The target was an HTH marR-type domain-containing protein.

Target sequence: MAVDDERSAMIKRIGDIQRELGRHFAEDQSSPLFSSPLTLRQLNVMMLLTSAGSASGQQIAQRLGVSLATVTGIVDRLVAHGLATRREDPADRRIRLVELTEEGGRLLQDIADAGFARYSRLLEQLDTDTLRELEAVMEKISRAAQGFA

Starting binder sequence: SIWSKFFKRMFDFWDFLEEGGTFEEFEKEVREESDDEDDEEILEVLGSSDFKSFSQEIYYLAMGL

Every structure and outcome here was computed, and none was measured in an assay.

## Mutant 1: position 62

As a result of changing the binder's alanine 62 to leucine, predicted affinity rose sharply, and the mutant became the running best. Alanine had only grazed the target, whereas leucine packed against its Phe25, Ala26 and Phe34. The larger side chain probably filled a vacant hydrophobic space, although contacts also shifted elsewhere.

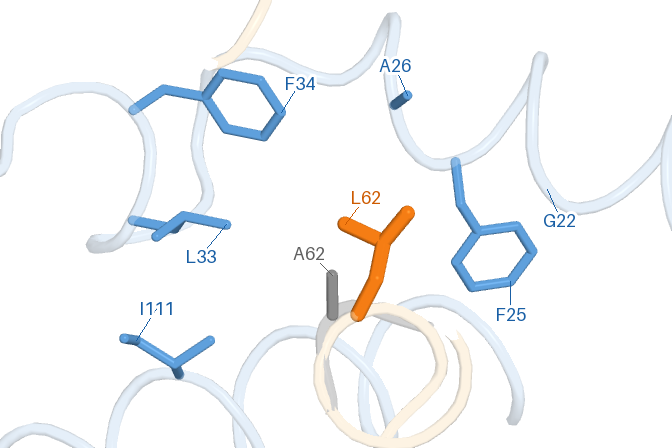
Binder alanine 62 (gray) to leucine (orange), with target residues in blue, including Phe25, Ala26 and Phe34. Here and below, any dashes link polar atoms that lie close in one sampled model; the discussion ignores those that don't recur across predictions.

## Mutant 2: position 53

The serine 53 to alanine mutant was predicted to bind about as tightly as the running best, which stayed in place. Serine had brushed the target's Arg63, and alanine made no lasting contact, suggesting that the hydroxyl contributed little.

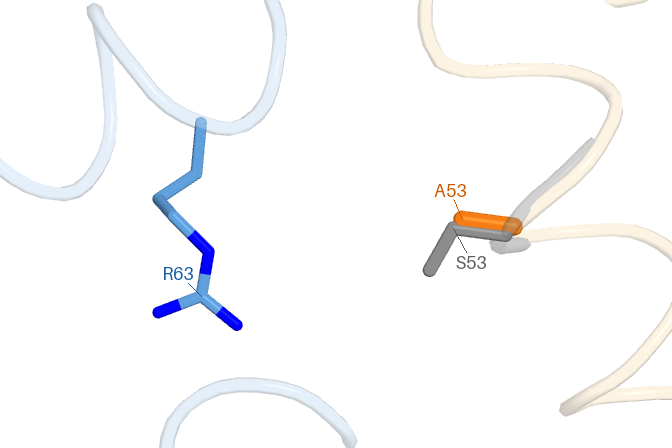
Serine 53 to alanine, beside target Arg63.

## Mutant 3: positions 54 and 63

The predicted effect on affinity of phenylalanine 54 to leucine together with methionine 63 to isoleucine was strongly detrimental, and both were discarded. Leu54 kept the target's Asn44 but lost Met47, while Ile63 kept Phe25 but lost Leu21 and Tyr119. The hydrogen bond from binder Asp50 to target Asn44 also disappeared. Shorter reach probably thinned the packing, but the cost could not be divided between the substitutions.

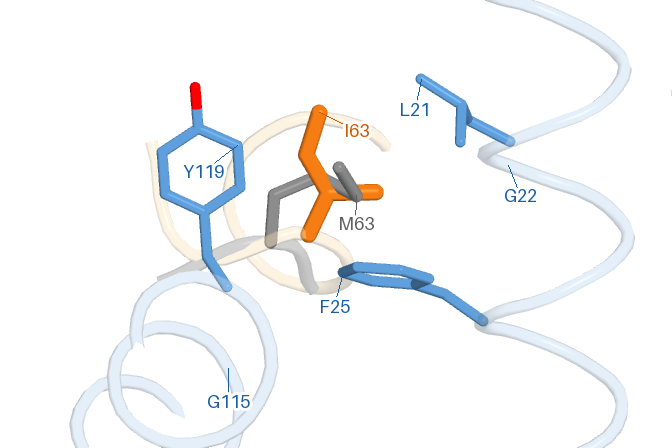
Methionine 63 to isoleucine, near target Leu21, Phe25 and Tyr119.

## Mutant 4: position 7

For the phenylalanine 7 to valine mutant, binding was expected to be on par with that of the running best, and phenylalanine stayed. The ring had covered the target's Ala26, Leu33 and Phe34, while valine reached only Phe34. Binder Leu62 picked up target Leu33, perhaps compensating in part.

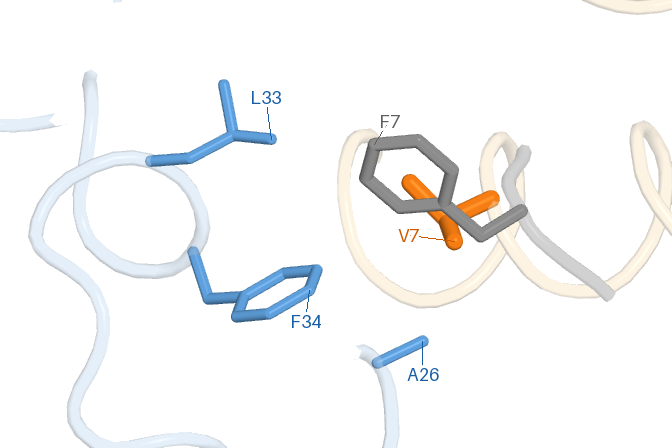
Phenylalanine 7 to valine, with target Ala26, Leu33 and Phe34.

## Mutant 5: position 50

With aspartate 50 changed to glutamate, predicted affinity decreased, and the substitution was dropped. Both acids rested against the target's Leu64, but only aspartate hydrogen-bonded to its Asn44. The charge was unchanged, so the extra methylene probably carried the carboxylate out of bonding position.

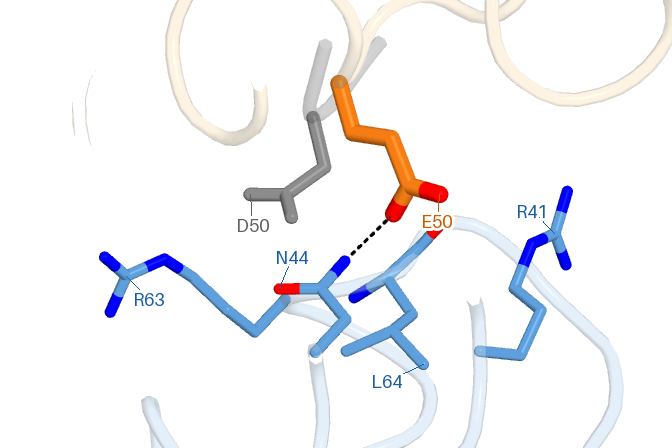
Aspartate 50 to glutamate, near target Asn44 and Leu64.

## Mutant 6: positions 14 and 59

The mutant combining tryptophan 14 to glutamate with tyrosine 59 to leucine was predicted to bind more tightly than the running best, and replaced it. Where tryptophan had lain against the target's Arg19, glutamate formed a salt bridge. Leu59 stayed against target Gly22 but gave up tyrosine's hydrogen bond to the Gln18 backbone. Nearby, the backbone hydrogen bond of binder Phe11 moved from target Arg23 to Arg19. Either charge pairing or an easier fit for leucine could have helped.

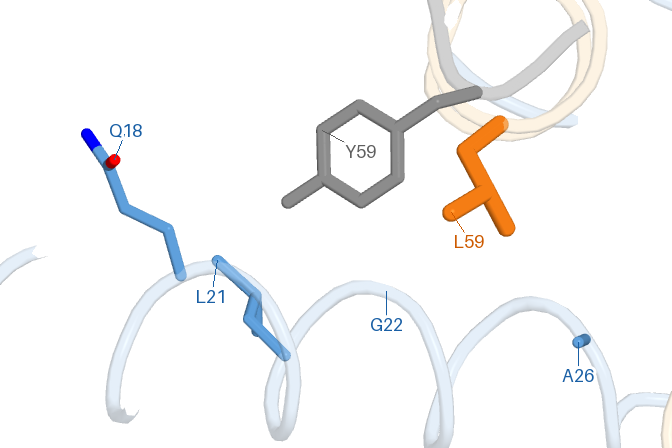
Tyrosine 59 to leucine, near target Gln18 and Gly22.

## Mutant 7: position 44

The effect of glutamate 44 to arginine on computed affinity was detrimental, so glutamate remained. Its salt bridge to the target's Arg41, present in the running best though not in every model, gave way to two neighbouring positive charges, which presumably repelled each other.

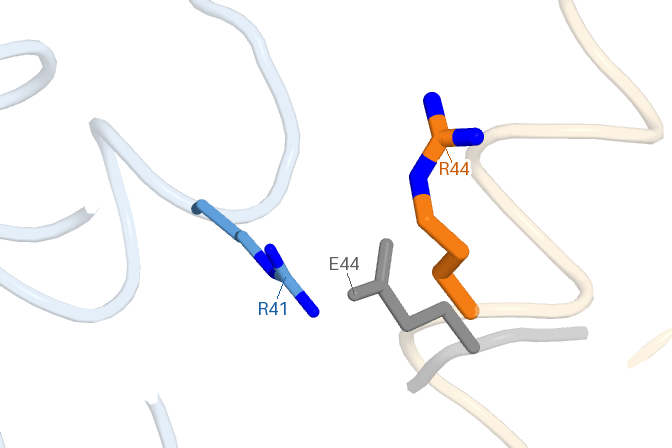
Glutamate 44 to arginine, beside target Arg41.

## Mutant 8: position 64

For the glycine 64 to aspartate mutant, expected binding was far weaker than that of the running best, and glycine was retained. Sitting in the binder's terminal loop, it had scarcely touched the target's Ala112, Gly115 and Phe116. Aspartate pressed against Phe116, and several contacts elsewhere rearranged. A side chain here may have crowded the target helix or restricted a backbone shape available to glycine.

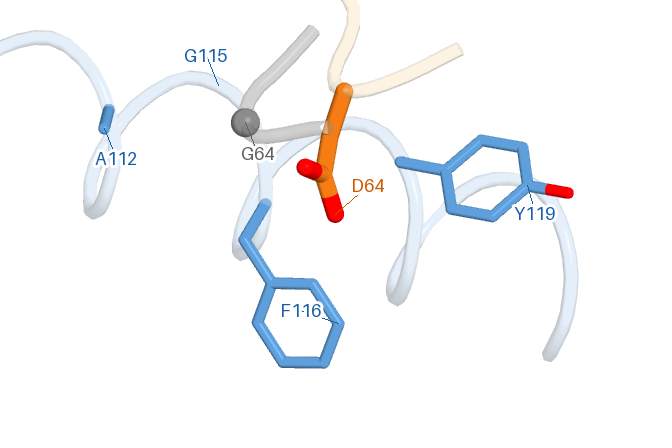
Glycine 64 to aspartate, with target Ala112, Gly115, Phe116 and Tyr119.

## Mutant 9: position 1

As a result of changing serine 1 to tryptophan, predicted affinity fell steeply, and the mutant was set aside. Serine had hydrogen-bonded to the backbone of the target's Phe34, whereas tryptophan did so only through its own backbone. A small polar residue seemed better suited to this target loop, though the contacts did not explain the size of the loss.

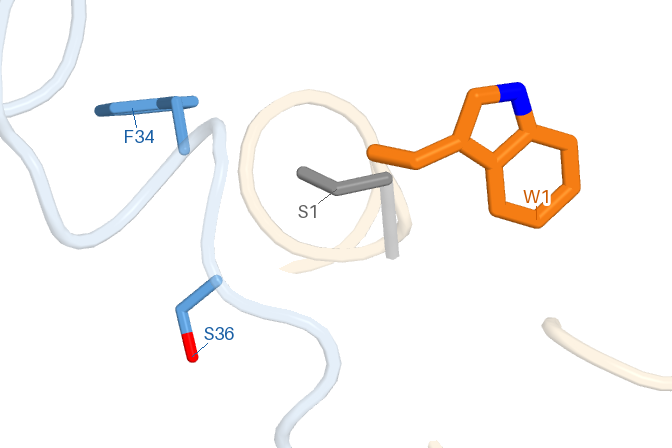
Serine 1 to tryptophan, beside target Phe34 and Ser36.

## Mutant 10: position 62

The leucine 62 to tyrosine mutant was predicted to bind far less tightly than the running best, so leucine stayed. Leucine had lain against the target's Ala26 and Leu33. Tyrosine lost Leu33 but reached Phe25, Ser31, Phe34 and Arg118, and hydrogen-bonded to the target backbone at Phe25 and Asp28. Meanwhile, binder Ser4 and Phe11 lost hydrogen bonds. Despite its wider contacts, the bulky polar ring probably disturbed the surrounding fit.

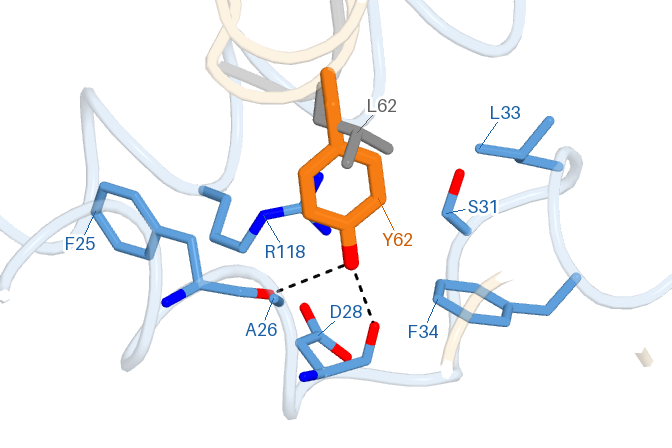
Leucine 62 to tyrosine, among target Phe25, Ala26, Asp28, Leu33 and Arg118.

## Mutant 11: position 7

No appreciable effect on affinity was expected from phenylalanine 7 to methionine, and it was not adopted. Methionine held the target's Ala26 and Phe34 but released Leu33. As with valine, a nonaromatic hydrophobic side chain appeared sufficient.

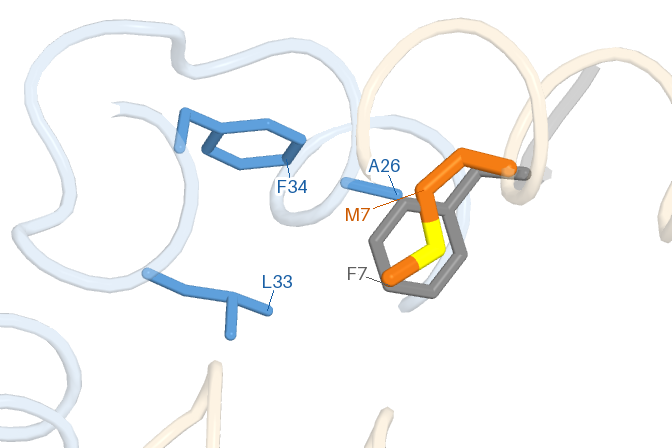
Phenylalanine 7 to methionine, with target Ala26, Leu33 and Phe34.

## Mutant 12: position 14

For the glutamate 14 to tyrosine mutant, predicted binding roughly matched that of the running best, which was kept. Tyrosine only skimmed the target's Arg19, and the salt bridges to that arginine from binder positions 14 and 15 vanished. Binder Glu18 formed one instead. The Glu14 bridge therefore seemed dispensable, perhaps because another acid could stand in.

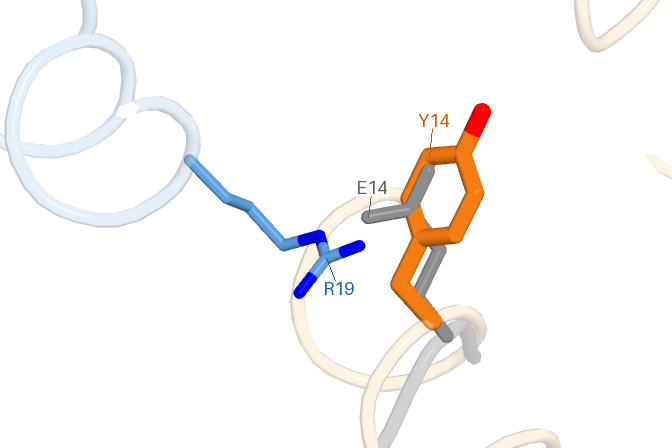
Glutamate 14 to tyrosine, beside target Arg19.

## Mutant 13: position 50

Changing aspartate 50 to methionine lowered predicted affinity, and aspartate stayed. Methionine leaned on the target's Arg63, abandoning both the Leu64 contact and the hydrogen bond to Asn44. Glutamate had lost the same bond, which strengthened the inference that it mattered.

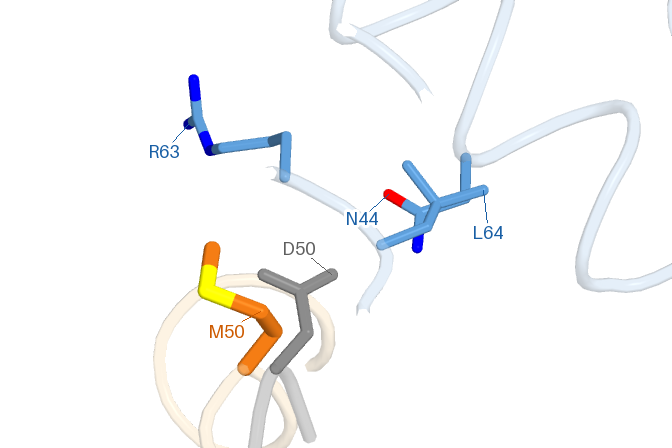
Aspartate 50 to methionine, with target Asn44, Arg63 and Leu64.

## Mutant 14: position 54

The phenylalanine 54 to isoleucine mutant was modelled as binding less tightly than the running best and was not carried forward. Like leucine earlier, isoleucine touched the target's Asn44 but missed Met47, and binder Asp50 again lost its hydrogen bond. The aromatic ring may have both supplied packing and steadied that neighbouring polar contact.

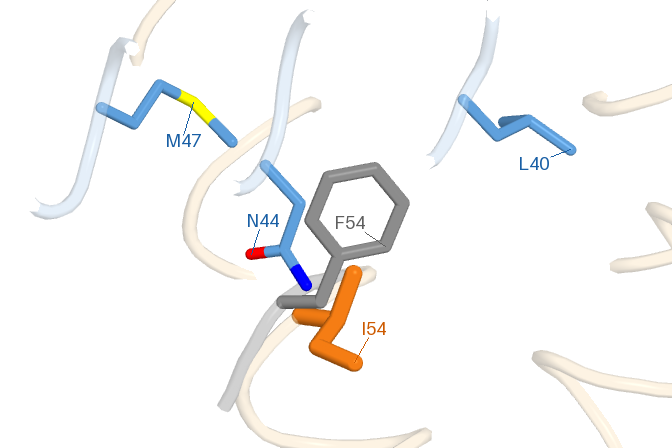
Phenylalanine 54 to isoleucine, with target Leu40, Asn44 and Met47.

## Mutant 15: position 65

The predicted effect of leucine 65 to threonine on affinity was negligible, leaving the running best unchanged. The binder's terminal leucine had made only glancing contact with target Tyr119, and threonine had no steady partner, so there was apparently little to lose.

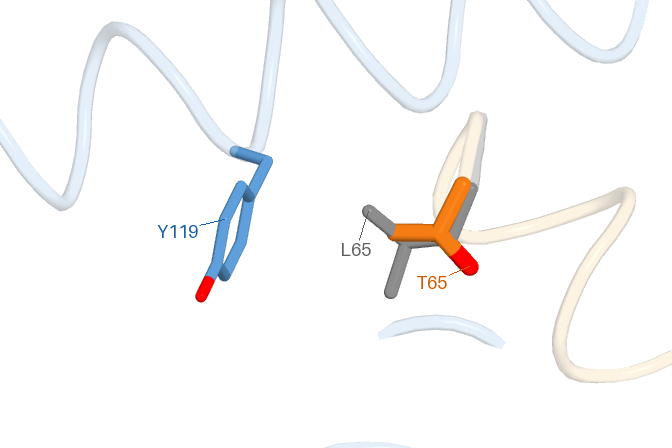
Leucine 65 to threonine, beside target Tyr119.

## Mutant 16: position 3

For the tryptophan 3 to tyrosine mutant, binding was expected to be stronger, and it became the running best. Tyrosine, in the binder's first helix, preserved the packing against target Leu33, Phe34, Leu40 and Leu43 and the hydrogen bond to the Leu38 backbone. It also packed against Leu38 and hydrogen-bonded to the backbone of Thr39, which tryptophan had merely rested on. The phenol probably suited a site that combined hydrophobic side chains with accessible loop backbone, since a hydroxyl can both donate and accept hydrogen bonds.

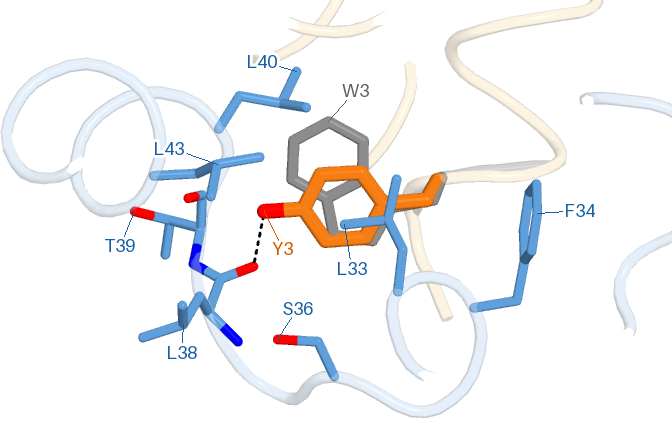
Tryptophan 3 to tyrosine, among target Leu33, Phe34, Leu38, Thr39, Leu40 and Leu43.

## Mutant 17: positions 44 and 61

As a result of changing glutamate 44 to leucine and leucine 61 to glutamine, predicted affinity dropped sharply, and neither was kept. Position 44 hardly touched the target's Arg41 before or after. Leu61, however, had nestled among target Met47, Leu108, Ile111 and Ala112, which glutamine only grazed. A polar amide in this hydrophobic patch was the likelier cause, though it was not tested alone.

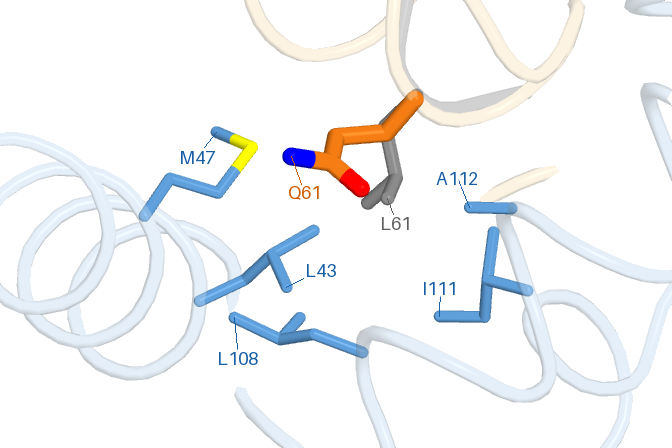
Leucine 61 to glutamine, among target Met47, Leu108, Ile111 and Ala112.

## Mutant 18: positions 1 and 3

The mutant pairing serine 1 to glutamate with tyrosine 3 to glutamine was predicted to bind less tightly than the running best and was dropped. Glu1 lost serine's hydrogen bond to the backbone of target Phe34. Gln3 retained the target's Leu33 and Phe34 and the bond to Leu38, but lost the Thr39 bond and the packing against Leu38, Leu40 and Leu43. Either substitution could have been responsible.

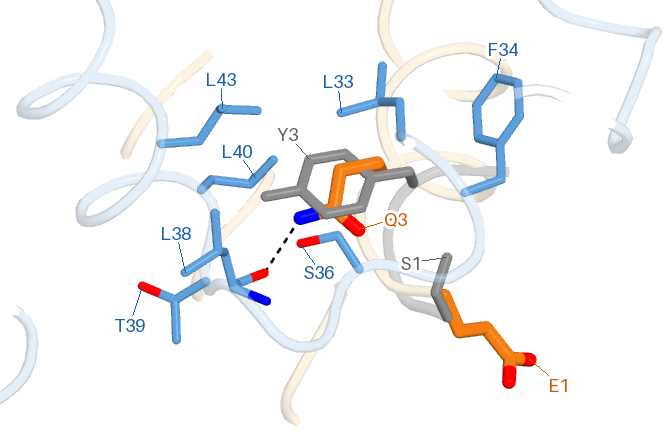
Tyrosine 3 to glutamine and serine 1 to glutamate, near target Phe34, Leu38, Thr39 and Leu40.

## Mutant 19: position 64

The effect of glycine 64 to arginine on predicted affinity was severely detrimental, and glycine stayed. Arginine pressed against the target's Gly115 and Phe116, which glycine had only brushed, while binder Ile58 and Met63 lost target Met47 and Tyr119, respectively. With both charges disfavored here, crowding or backbone strain seemed a better explanation than the sign of the charge.

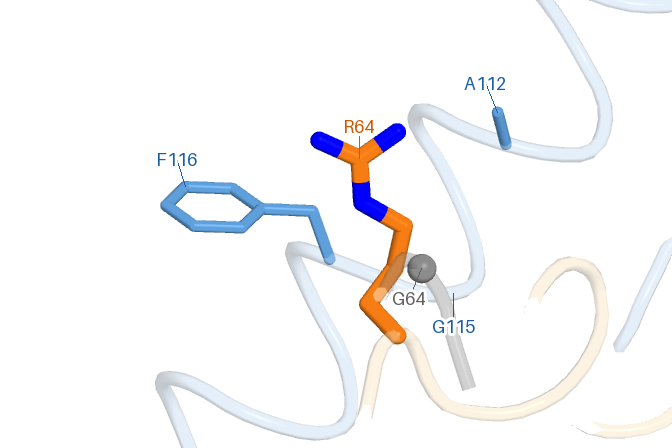
Glycine 64 to arginine, with target Ala112, Gly115 and Phe116.

## The resulting design

The best design overall was mutant 16, predicted to bind far more tightly than the start. It carried tryptophan 3 to tyrosine, tryptophan 14 to glutamate, tyrosine 59 to leucine and alanine 62 to leucine.

Final binder sequence: SIYSKFFKRMFDFEDFLEEGGTFEEFEKEVREESDDEDDEEILEVLGSSDFKSFSQEILYLLMGL

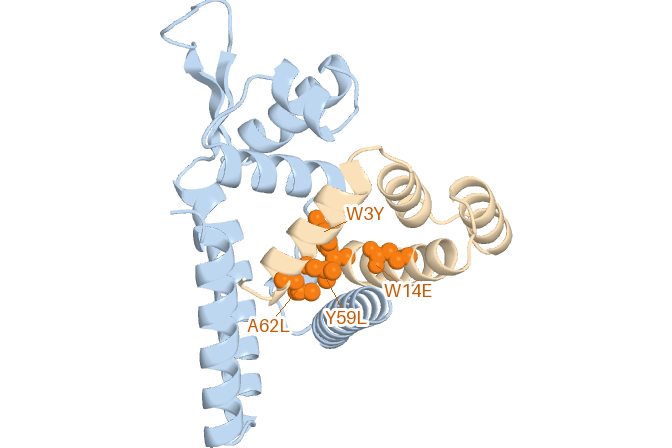
The whole final complex, with the target pale blue, the binder pale orange and the side chains that differ from the start as orange spheres.

The predictions favored a binder whose first and fourth helices presented well-sized hydrophobic side chains. These included leucine at 62 against target Phe25, Ala26 and Phe34, phenylalanine at 54 reaching target Met47, and tyrosine at 3 combining packing with hydrogen bonds to the target loop. Leucine at 59 and 61 and methionine at 63 were also favored, on the evidence of paired substitutions only. Around this core, the preferred polar residues were serine at 1 for the target's Phe34 backbone, aspartate at 50 for its Asn44, and glutamate over arginine at 44, near its Arg41.

Binder positions 7, 14, 53 and 65 tolerated the single substitutions tried. The predictions argued against shortening the side chain at 54, placing tyrosine at 62 or tryptophan at 1, and replacing glycine 64 with a charged residue, and probably against a polar group at 61.